The starting design was a 63-residue minibinder against the association domain of a calcium/calmodulin-dependent protein kinase II from Chthonomonadales. It laid two helices across a β-sheet of the target.

Target sequence: MPLEKEVLDAARFDPAQRELLEITWRLLHAIDTGDAETYAALSSPELSCFEDVCAYRIDGLEFHLDLIRSMAKRLGSAPLRFDMLSPRVQIYGDCGIVTYTRLQTFEQDGMPHWKSYNETRVFVKQNGAWKLVHFHRSPTR

Starting binder sequence: DKAEEVLREALRAYEKFKDTPYADEIAVPLLRSLEFFYRKGRIDPSAYRKIVKELKKEFRKNR

Computed backbone of the complex, before any changes:
């Protein structure tokens, strides 16, 4: 299991918060491994986001699934691992907000390289299951 | 020479967080990702030991 999951098992979070952290981890892992099926299962068809590489809001889940499938075809460009730094979960009824700094580790020309992003993931509980409805990411600089 | 480049990259990553509440939280992932590189044969044992020693020294300055 990735290192991040071991950190998330610390007694910092109640069960509902841990559930959202686990779902967030699964979404990130799905992105990095090209697992569009898992990403789709955990997301709303009406997913919206702000990505750092796009000048405007992206609406619709299918766009993201196409990107994830495209990543599965690009060997060597995915990060080797990621870590969620300083995660926080705020739950307001059926709305959950997960925030963290994502630290990604890459290998470029035999050298380690790190990138980091501040990320917000917003979930709504639908039919007893949390679904990702929005996210925003920006580089930490 | 490669050891110095690896150390410099790790310090660059650490610099973003060292003066923030995240300083301790980034230390573990950095050390673990370097261990991953070492186990993959990317860094020889003496270089790895030197890099880890220097990084831990930097982490202690900010604790």
């Amino acid at each position: 299991m990735p290192l991040e999951k071991e950190v998330l098992d610390a007694a910092r979070f109640d069960p509902a918060q841990r559930e959202l952290l686990e779902i967030t981890w699964r979404l990130l892992h799905a992105i990095d491994t090209g697992d569009a099926e898992t990403y789709a299962a955990l997301s709303s068809p009406e997913l919206s986001c702000f990505e750092d590489v796009c000048a405007y809001r992206i609406d619709g889940l299918e766009f993201h699934l196409d990107l994830i499938r495209s990543m599965a075809k690009r060997l060597g460009s995915a990060p080797l691992r990621f870590d969620m730094l300083s995660p926080r979960v705020q739950i307001y009824g059926d709305c959950g907000i997960v925030t963290y700094t994502r630290l990604q580790t890459f290998e470029q020309d035999g050298m380690p390289h790190w990138k980091s992003y501040n990320e917000t993931r917003v979930f709504v509980k639908q039919n007893g299951a949390w679904k990702l409805v929005h996210f925003h990411r920006s580089p930490t600089r | 020479d490669k050891a110095e480049e690896v150390l410099r990259e790790a310090l660059r990553a650490y610099e973003k967080f060292k003066d923030t509440p995240y300083a301790d939280e980034i230390a573990v992932p950095l050390l673990r990702s370097l261990e991953f590189f070492y186990r993959k044969g990317r860094i020889d044992p003496s270089a790895y030991r030197k890099i880890v020693k220097e990084l831990k020294k930097e982490f202690r300055k900010n604790r």

The binder's first helix ran from the target's Met111 and Pro112, past Trp114, toward Arg141. Its second helix crossed the target's Ser86, Leu85, Asp83 and Leu80 and also reached Trp114, while the binder's Arg42, in the following loop, formed a salt bridge with the target's Glu107.

All structures and binding effects here are computed estimates that only experiments could confirm. Each mutant was made from, and compared with, the best design so far, called the parent.

## Mutant 1: Glu25, Ile26 and Leu30

Glu25→Ile, Ile26→Asn and Leu30→Asn changed the second helix. Glu25 had hydrogen-bonded to the backbone of the target's Ser86, while Ile26 had rested on its Leu85 and Leu30 on its Trp114.

Put simply, the mutant was predicted to stick less tightly, and it had no reliable placement on the target. Losing a hydrogen-bonding group and making two hydrophobic contacts polar could each have contributed.

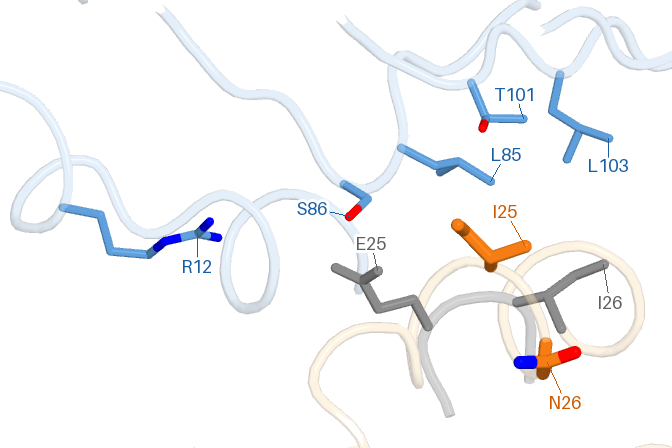
Glu25→Ile and Ile26→Asn near the target's Leu85 and Ser86, with old side chains gray, new ones orange and target residues blue. Dashes in these pictures mark polar contacts in a single prediction; the discussion ignores those that don't recur across predictions.

## Mutant 2: Ala13 and Glu25

Ala13→Tyr enlarged a residue that touched the target's Trp114, and Glu25→Tyr replaced the partner of its Ser86.

Relative to the parent, this was a poorer predicted binder. Its position was uncertain, so crowding by the rings and loss of the hydrogen bond remained only possible explanations.

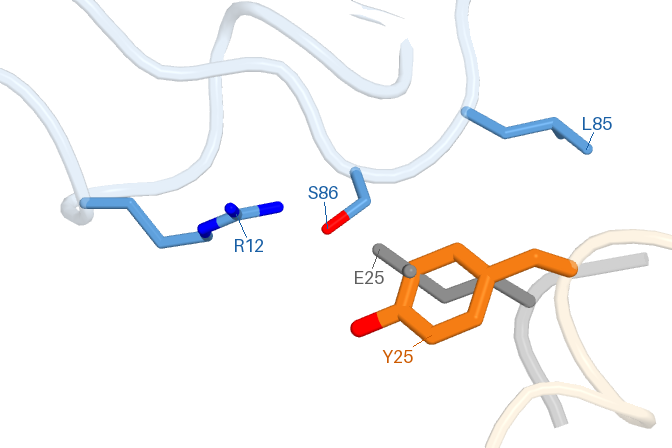
Glu25→Tyr laid onto the parent's pose, beside the target's Arg12, Leu85 and Ser86.

## Mutant 3: Glu5, Ala10 and Leu30

Glu5→Ala shortened a contact with the target's Met111, while Ala10→Gln and Leu30→Pro altered residues lying against its Trp114.

The computed effect was strongly unfavorable, and no dependable arrangement emerged. Proline disrupts a helix's backbone hydrogen bonds and glutamine needs more room than alanine, but neither swap was tested alone.

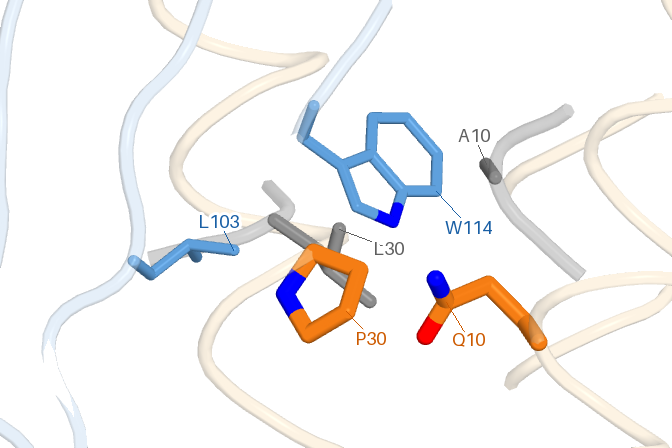
Leu30→Pro and Ala10→Gln beside the target's Leu103 and Trp114.

## Mutant 4: Glu25

Glu25→Val, on its own, changed the residue that lay against the target's Ser86 and bonded to its backbone.

The binder was expected to hold far less tightly and could not be placed with confidence. Short, nonpolar valine cannot make a side-chain hydrogen bond, which suggested that the glutamate had been an anchor.

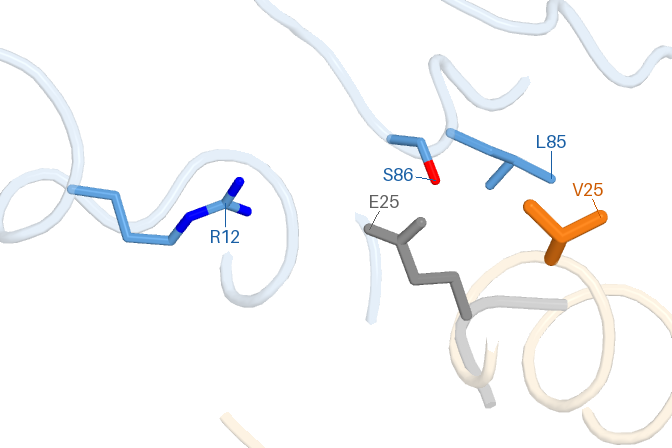
Glu25→Val near the target's Arg12, Leu85 and Ser86.

## Mutant 5: Pro29

Pro29→Ala replaced a proline within the second helix that touched the target's Asp83 and Leu85.

The swap gave a better predicted binder, which became the parent. Ala29 kept only the Asp83 contact. The binder's Arg32 gained a salt bridge with the target's Glu6, while its Lys16 left the target's Arg141. Alanine restores a backbone NH, so a more regular helix may have been the benefit.

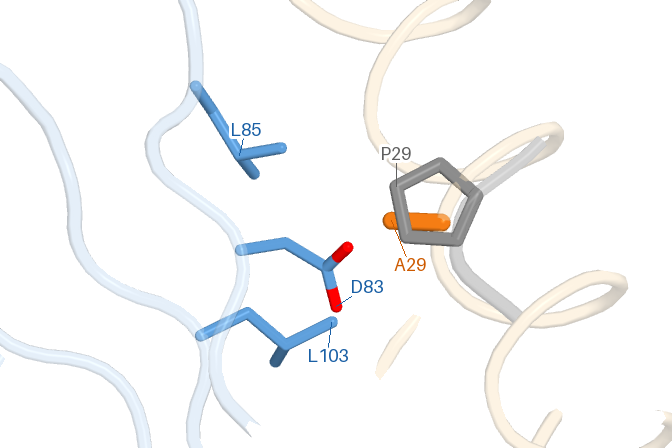
Pro29→Ala beside the target's Asp83, Leu85 and Leu103.

## Mutant 6: Glu25

Glu25→Tyr was now made alone. In this parent, Glu25 touched the target's Leu85 as well as bonding to its Ser86 backbone.

The swap was highly unfavorable in the prediction, leaving no trustworthy pose. Tyrosine can hydrogen-bond, but its rigid ring probably could not present the hydroxyl where the carboxylate had been.

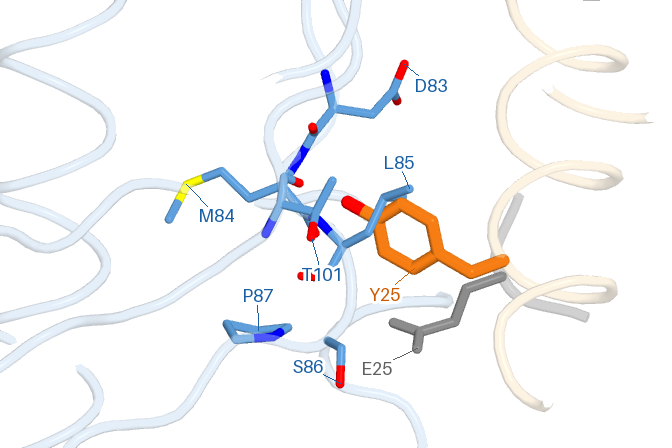
Glu25→Tyr laid onto the parent's pose, near the target's Leu85, Ser86 and Pro87.

## Mutant 7: Glu25, Leu30 and Arg42

Glu25→Asp, Leu30→His and Arg42→Gln changed the binder's contacts with the target's Ser86, Trp114 and Glu107, respectively.

In short, predicted binding became much weaker, and the binder's location was unresolved. Aspartate has less reach, histidine is more polar than leucine, and glutamine cannot form a salt bridge. Their separate costs were unknown.

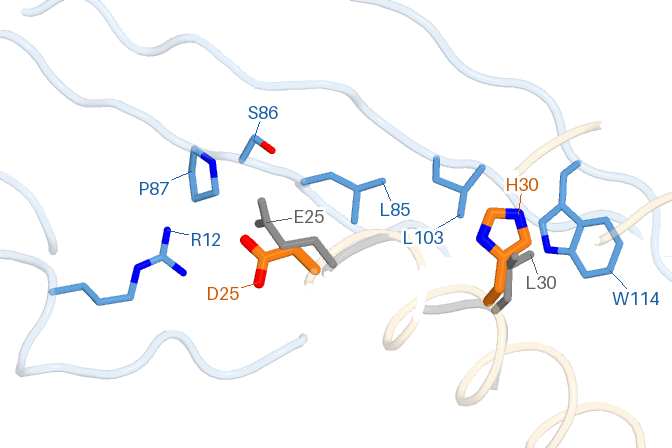
Glu25→Asp and Leu30→His with the target's Leu85, Ser86, Leu103 and Trp114.

## Mutant 8: Glu5 and Arg32

Glu5→Ser shortened the side chain on the target's Met111, and Arg32→Gln removed the charge paired with its Glu6.

Compared with the parent, this was an equivalent predicted binder, and it was not kept. Ser5 only grazed Met111, Gln32 lay loosely near the target's Arg81 and Asp83, and the binder's Lys16 returned to Arg141. The salt bridge seemed dispensable, as exposed ones often are.

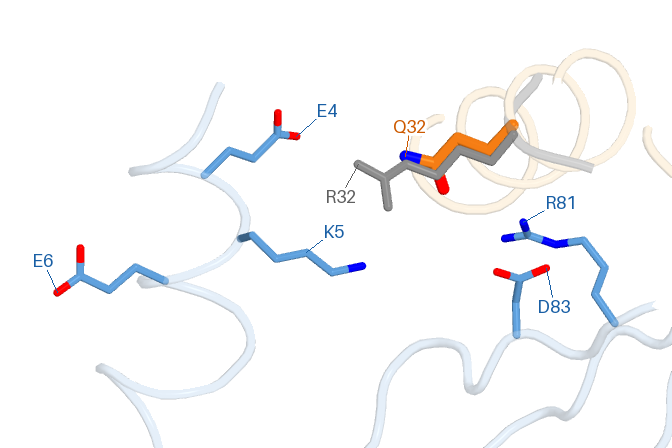
Arg32→Gln near the target's Glu6, Arg81 and Asp83.

## Mutant 9: Glu9

Glu9→Ile put a hydrophobic residue where glutamate had leaned on the target's His113 and Trp114.

The computed effect was roughly neutral, so the parent stayed. Ile9 touched the same residues, and the binder's Lys2 gained a hydrogen bond to the target's Gly110 backbone. The charge at position 9 appeared unnecessary.

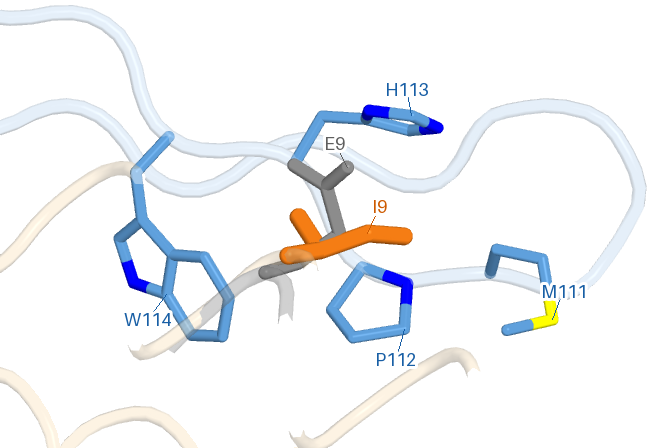
Glu9→Ile beside the target's His113 and Trp114.

## Mutant 10: Glu5

Glu5→Gln removed the charge from a residue resting on the target's Met111, while keeping its size.

The mutant was predicted to stick about as before and was set aside. Gln5 still met Met111, consistent with a contact that did not depend on charge.

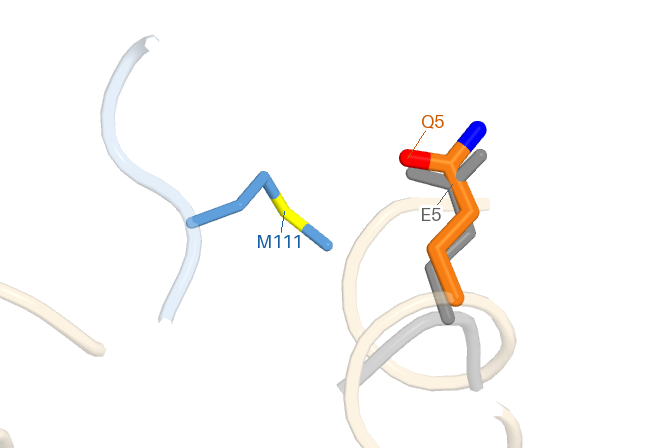
Glu5→Gln against the target's Met111.

## Mutant 11: Glu25

Glu25→Arg reversed the charge of the residue touching the target's Leu85 and Ser86.

Against the parent, it was a poorer predicted binder. Arg25 lost those contacts and came close to the target's Arg12, where like charges probably repelled. Repulsion could not explain the valine and tyrosine results, however. The likelier common cause was loss of a carboxylate suited to the Ser86 backbone.

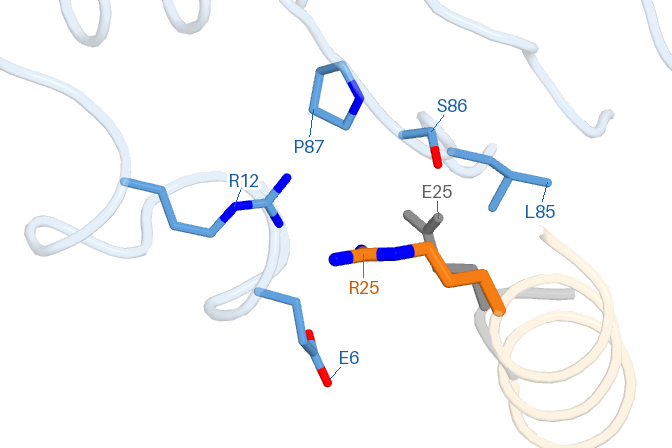
Glu25→Arg near the target's Arg12, Leu85 and Ser86.

## Mutant 12: Val6

Val6→Glu introduced a charge where valine had nestled against the target's Met111 and Pro112.

For modelled binding, this was very unfavorable. Glu6 of the binder kept both contacts and reached the target's Trp114, although the binder's Lys2 left Met111. Touching more was no help here, probably because a carboxylate had to shed water among nonpolar groups with no charged partner.

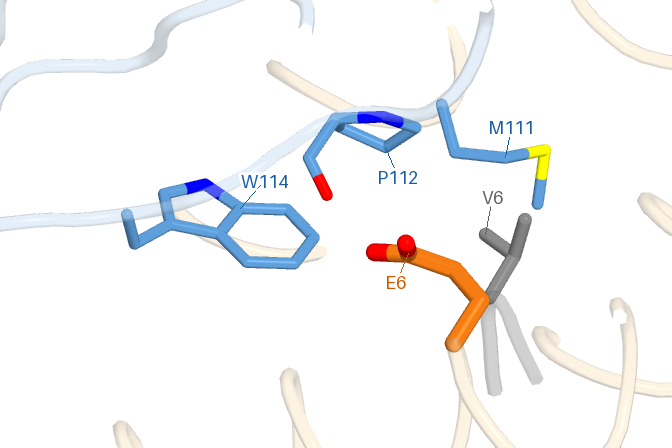
Val6→Glu among the target's Met111, Pro112 and Trp114.

## Mutant 13: Phe36

Phe36→Met exchanged an aromatic ring lying on the target's Leu80 and Arg81 for a flexible hydrophobic chain.

Put simply, the binder was expected to stick more tightly, and it became the parent. Met36 had the same neighbors. Elsewhere, the binder's Lys2 bonded to the target's Gly110 backbone, but that had also happened in mutants that did not improve. Methionine may have fitted the surface better, though the contacts did not establish why.

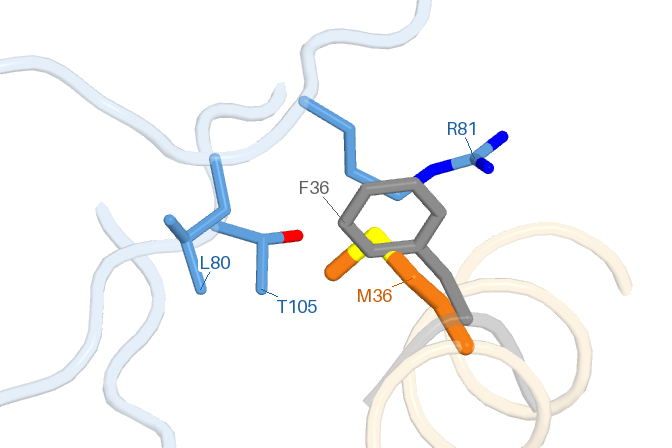
Phe36→Met beside the target's Leu80, Arg81 and Thr105.

## Mutant 14: Glu9 and Ala13

Glu9→Leu and Ala13→Glu moved a negative charge one turn along the first helix. Both old residues touched the target's Trp114, and Glu9 now hydrogen-bonded to its His113.

The pair made a better predicted binder than the parent and was carried forward. Leu9 covered His113 and Trp114, while Glu13 lay along Trp114 and hydrogen-bonded to the target's Ser116. The binder's Lys16 also bonded to the target's Thr140. The earlier neutral result with Ile9 hinted that Glu13 mattered, but leucine differs from isoleucine and neither swap was isolated.

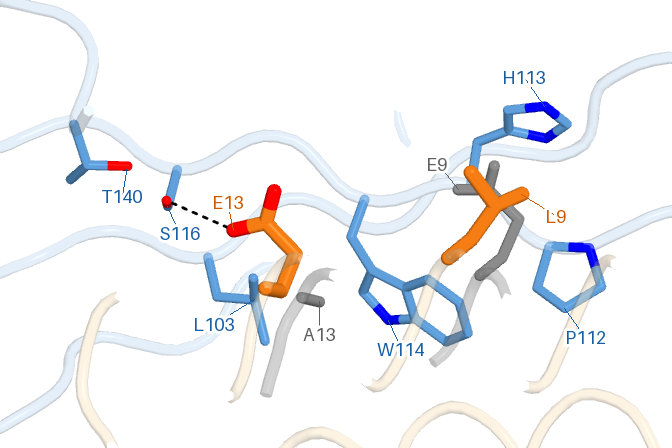
Glu9→Leu and Ala13→Glu with the target's His113, Trp114 and Ser116.

## Mutant 15: Glu5

Glu5→Arg reversed the charge beside the target's Met111.

It had essentially no computed effect and was not retained. Arg5 still lay on Met111. With glutamine and, in a double mutant, serine also tolerated, this position looked peripheral.

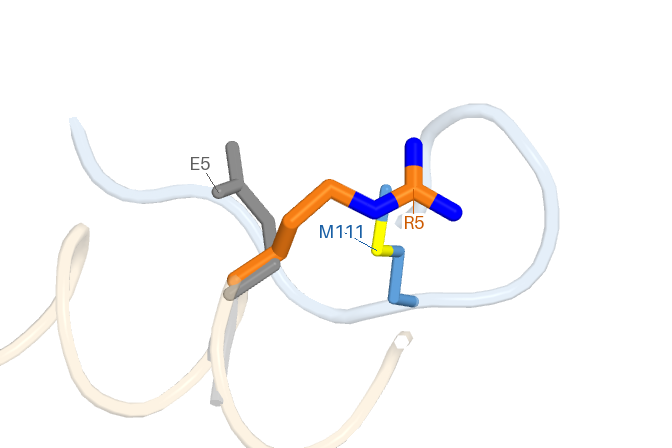
Glu5→Arg against the target's Met111.

## Mutant 16: Tyr22

Tyr22→Ile changed a residue in the loop between the two helices that had touched the target's Ser86.

Predicted binding tightened, making this the parent. Ile22 met the target's Thr101 instead. The binder's Glu13 and Leu30 both reached the target's Leu103, and its Phe17 regained a contact with Ser116. The smaller side chain may have let both helices settle closer to the sheet.

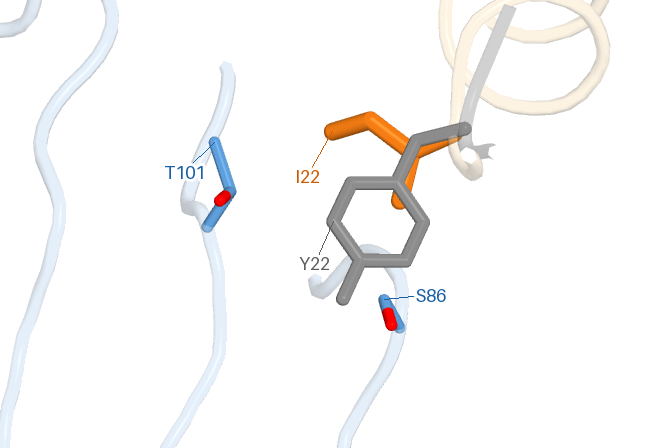
Tyr22→Ile near the target's Ser86 and Thr101.

## Mutant 17: Ile26

Ile26→Val trimmed one carbon from a side chain seated on the target's Leu85 and Leu103.

Relative to the parent, the mutant was an equally good predicted binder, and isoleucine stayed. Val26 only brushed Leu85, so this position apparently tolerated looser packing from a residue that remained hydrophobic.

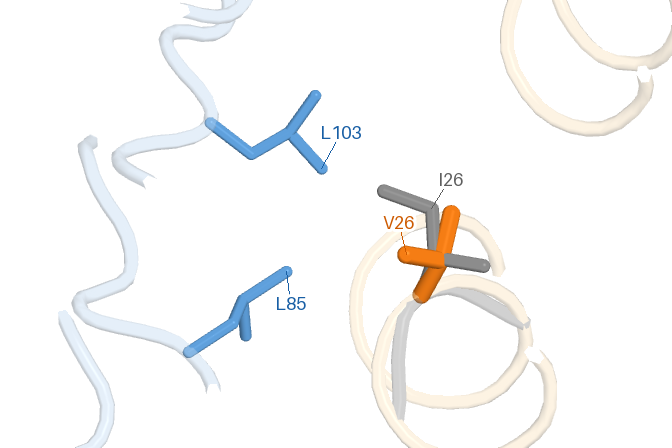
Ile26→Val beside the target's Leu85 and Leu103.

## Mutant 18: Ser33, Tyr38 and Ile43

Ser33→Gly, Tyr38→Met and Ile43→Leu came together. Ser33 had touched the target's Thr105 and hydrogen-bonded to its Trp114, whereas the other two had no lasting target contact.

The combination was favorable in the prediction and was kept. Gly33 made only faint contact with the target's Arg81 and Thr105, and Met38 and Leu43 stayed off the interface. The binder's Met36 and Phe37 gained the target's Pro79, with Phe37 leaving Leu80. Glycine may have allowed a closer approach, or the other swaps may have adjusted the binder's own packing.

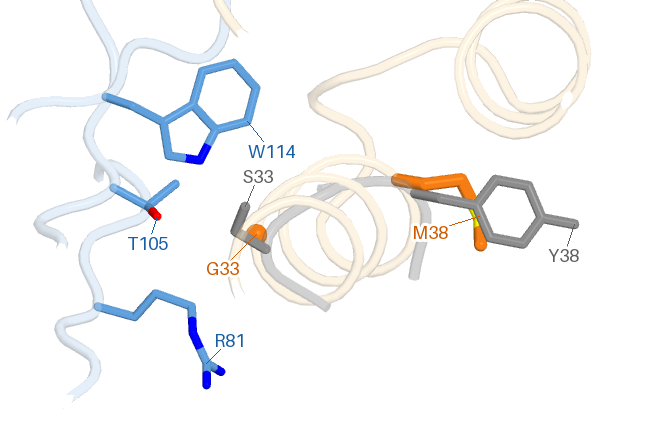
Ser33→Gly and Tyr38→Met with the target's Arg81, Thr105 and Trp114.

## The resulting design and its interface

Mutant 18 was the best design overall, predicted to bind far better than the start, with a confidently modelled interface. It carried Glu9→Leu, Ala13→Glu, Tyr22→Ile, Pro29→Ala, Ser33→Gly, Phe36→Met, Tyr38→Met and Ile43→Leu.

Final binder sequence: DKAEEVLRLALREYEKFKDTPIADEIAVALLRGLEMFMRKGRLDPSAYRKIVKELKKEFRKNR

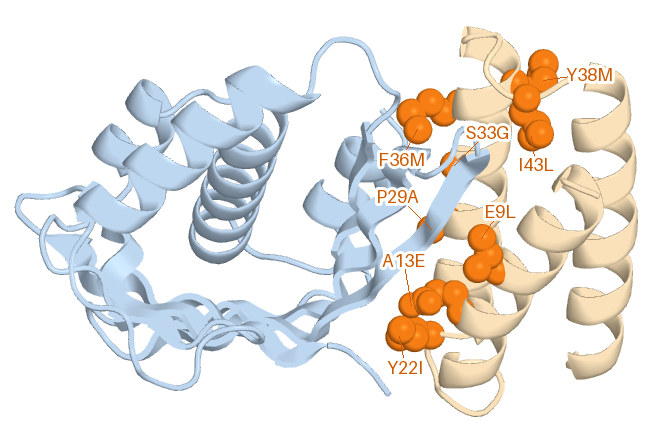
The whole final complex, with the target pale blue, the binder pale orange and side chains that differ from the start as orange spheres.

The predictions favored a largely hydrophobic face around the target's Trp114, supplied by the binder's Val6, Leu9, Ala10, Leu30 and Leu34. Ile22 and Ile26 extended it over the target's Thr101, Leu85 and Leu103, while Met36 and Phe37 covered the region around its Pro79. Alanine was preferred to proline at binder position 29, and glycine was accommodated at 33.

Among polar residues, the best support was for the binder's Glu25 at the target's Ser86 backbone, since every mutant that replaced it fared worse. Glu13 at the target's Ser116 and Arg42 at its Glu107 also belonged to the favored interface, though neither was tested alone. Binder positions 5 and 32 seemed permissive.

The predictions argued most clearly against replacing Glu25 or putting a negative charge at position 6. Less certainly, because those swaps came in groups, they also disfavored polar residues at 26 and 30, proline at 30, glutamine at 10 and tyrosine at 13.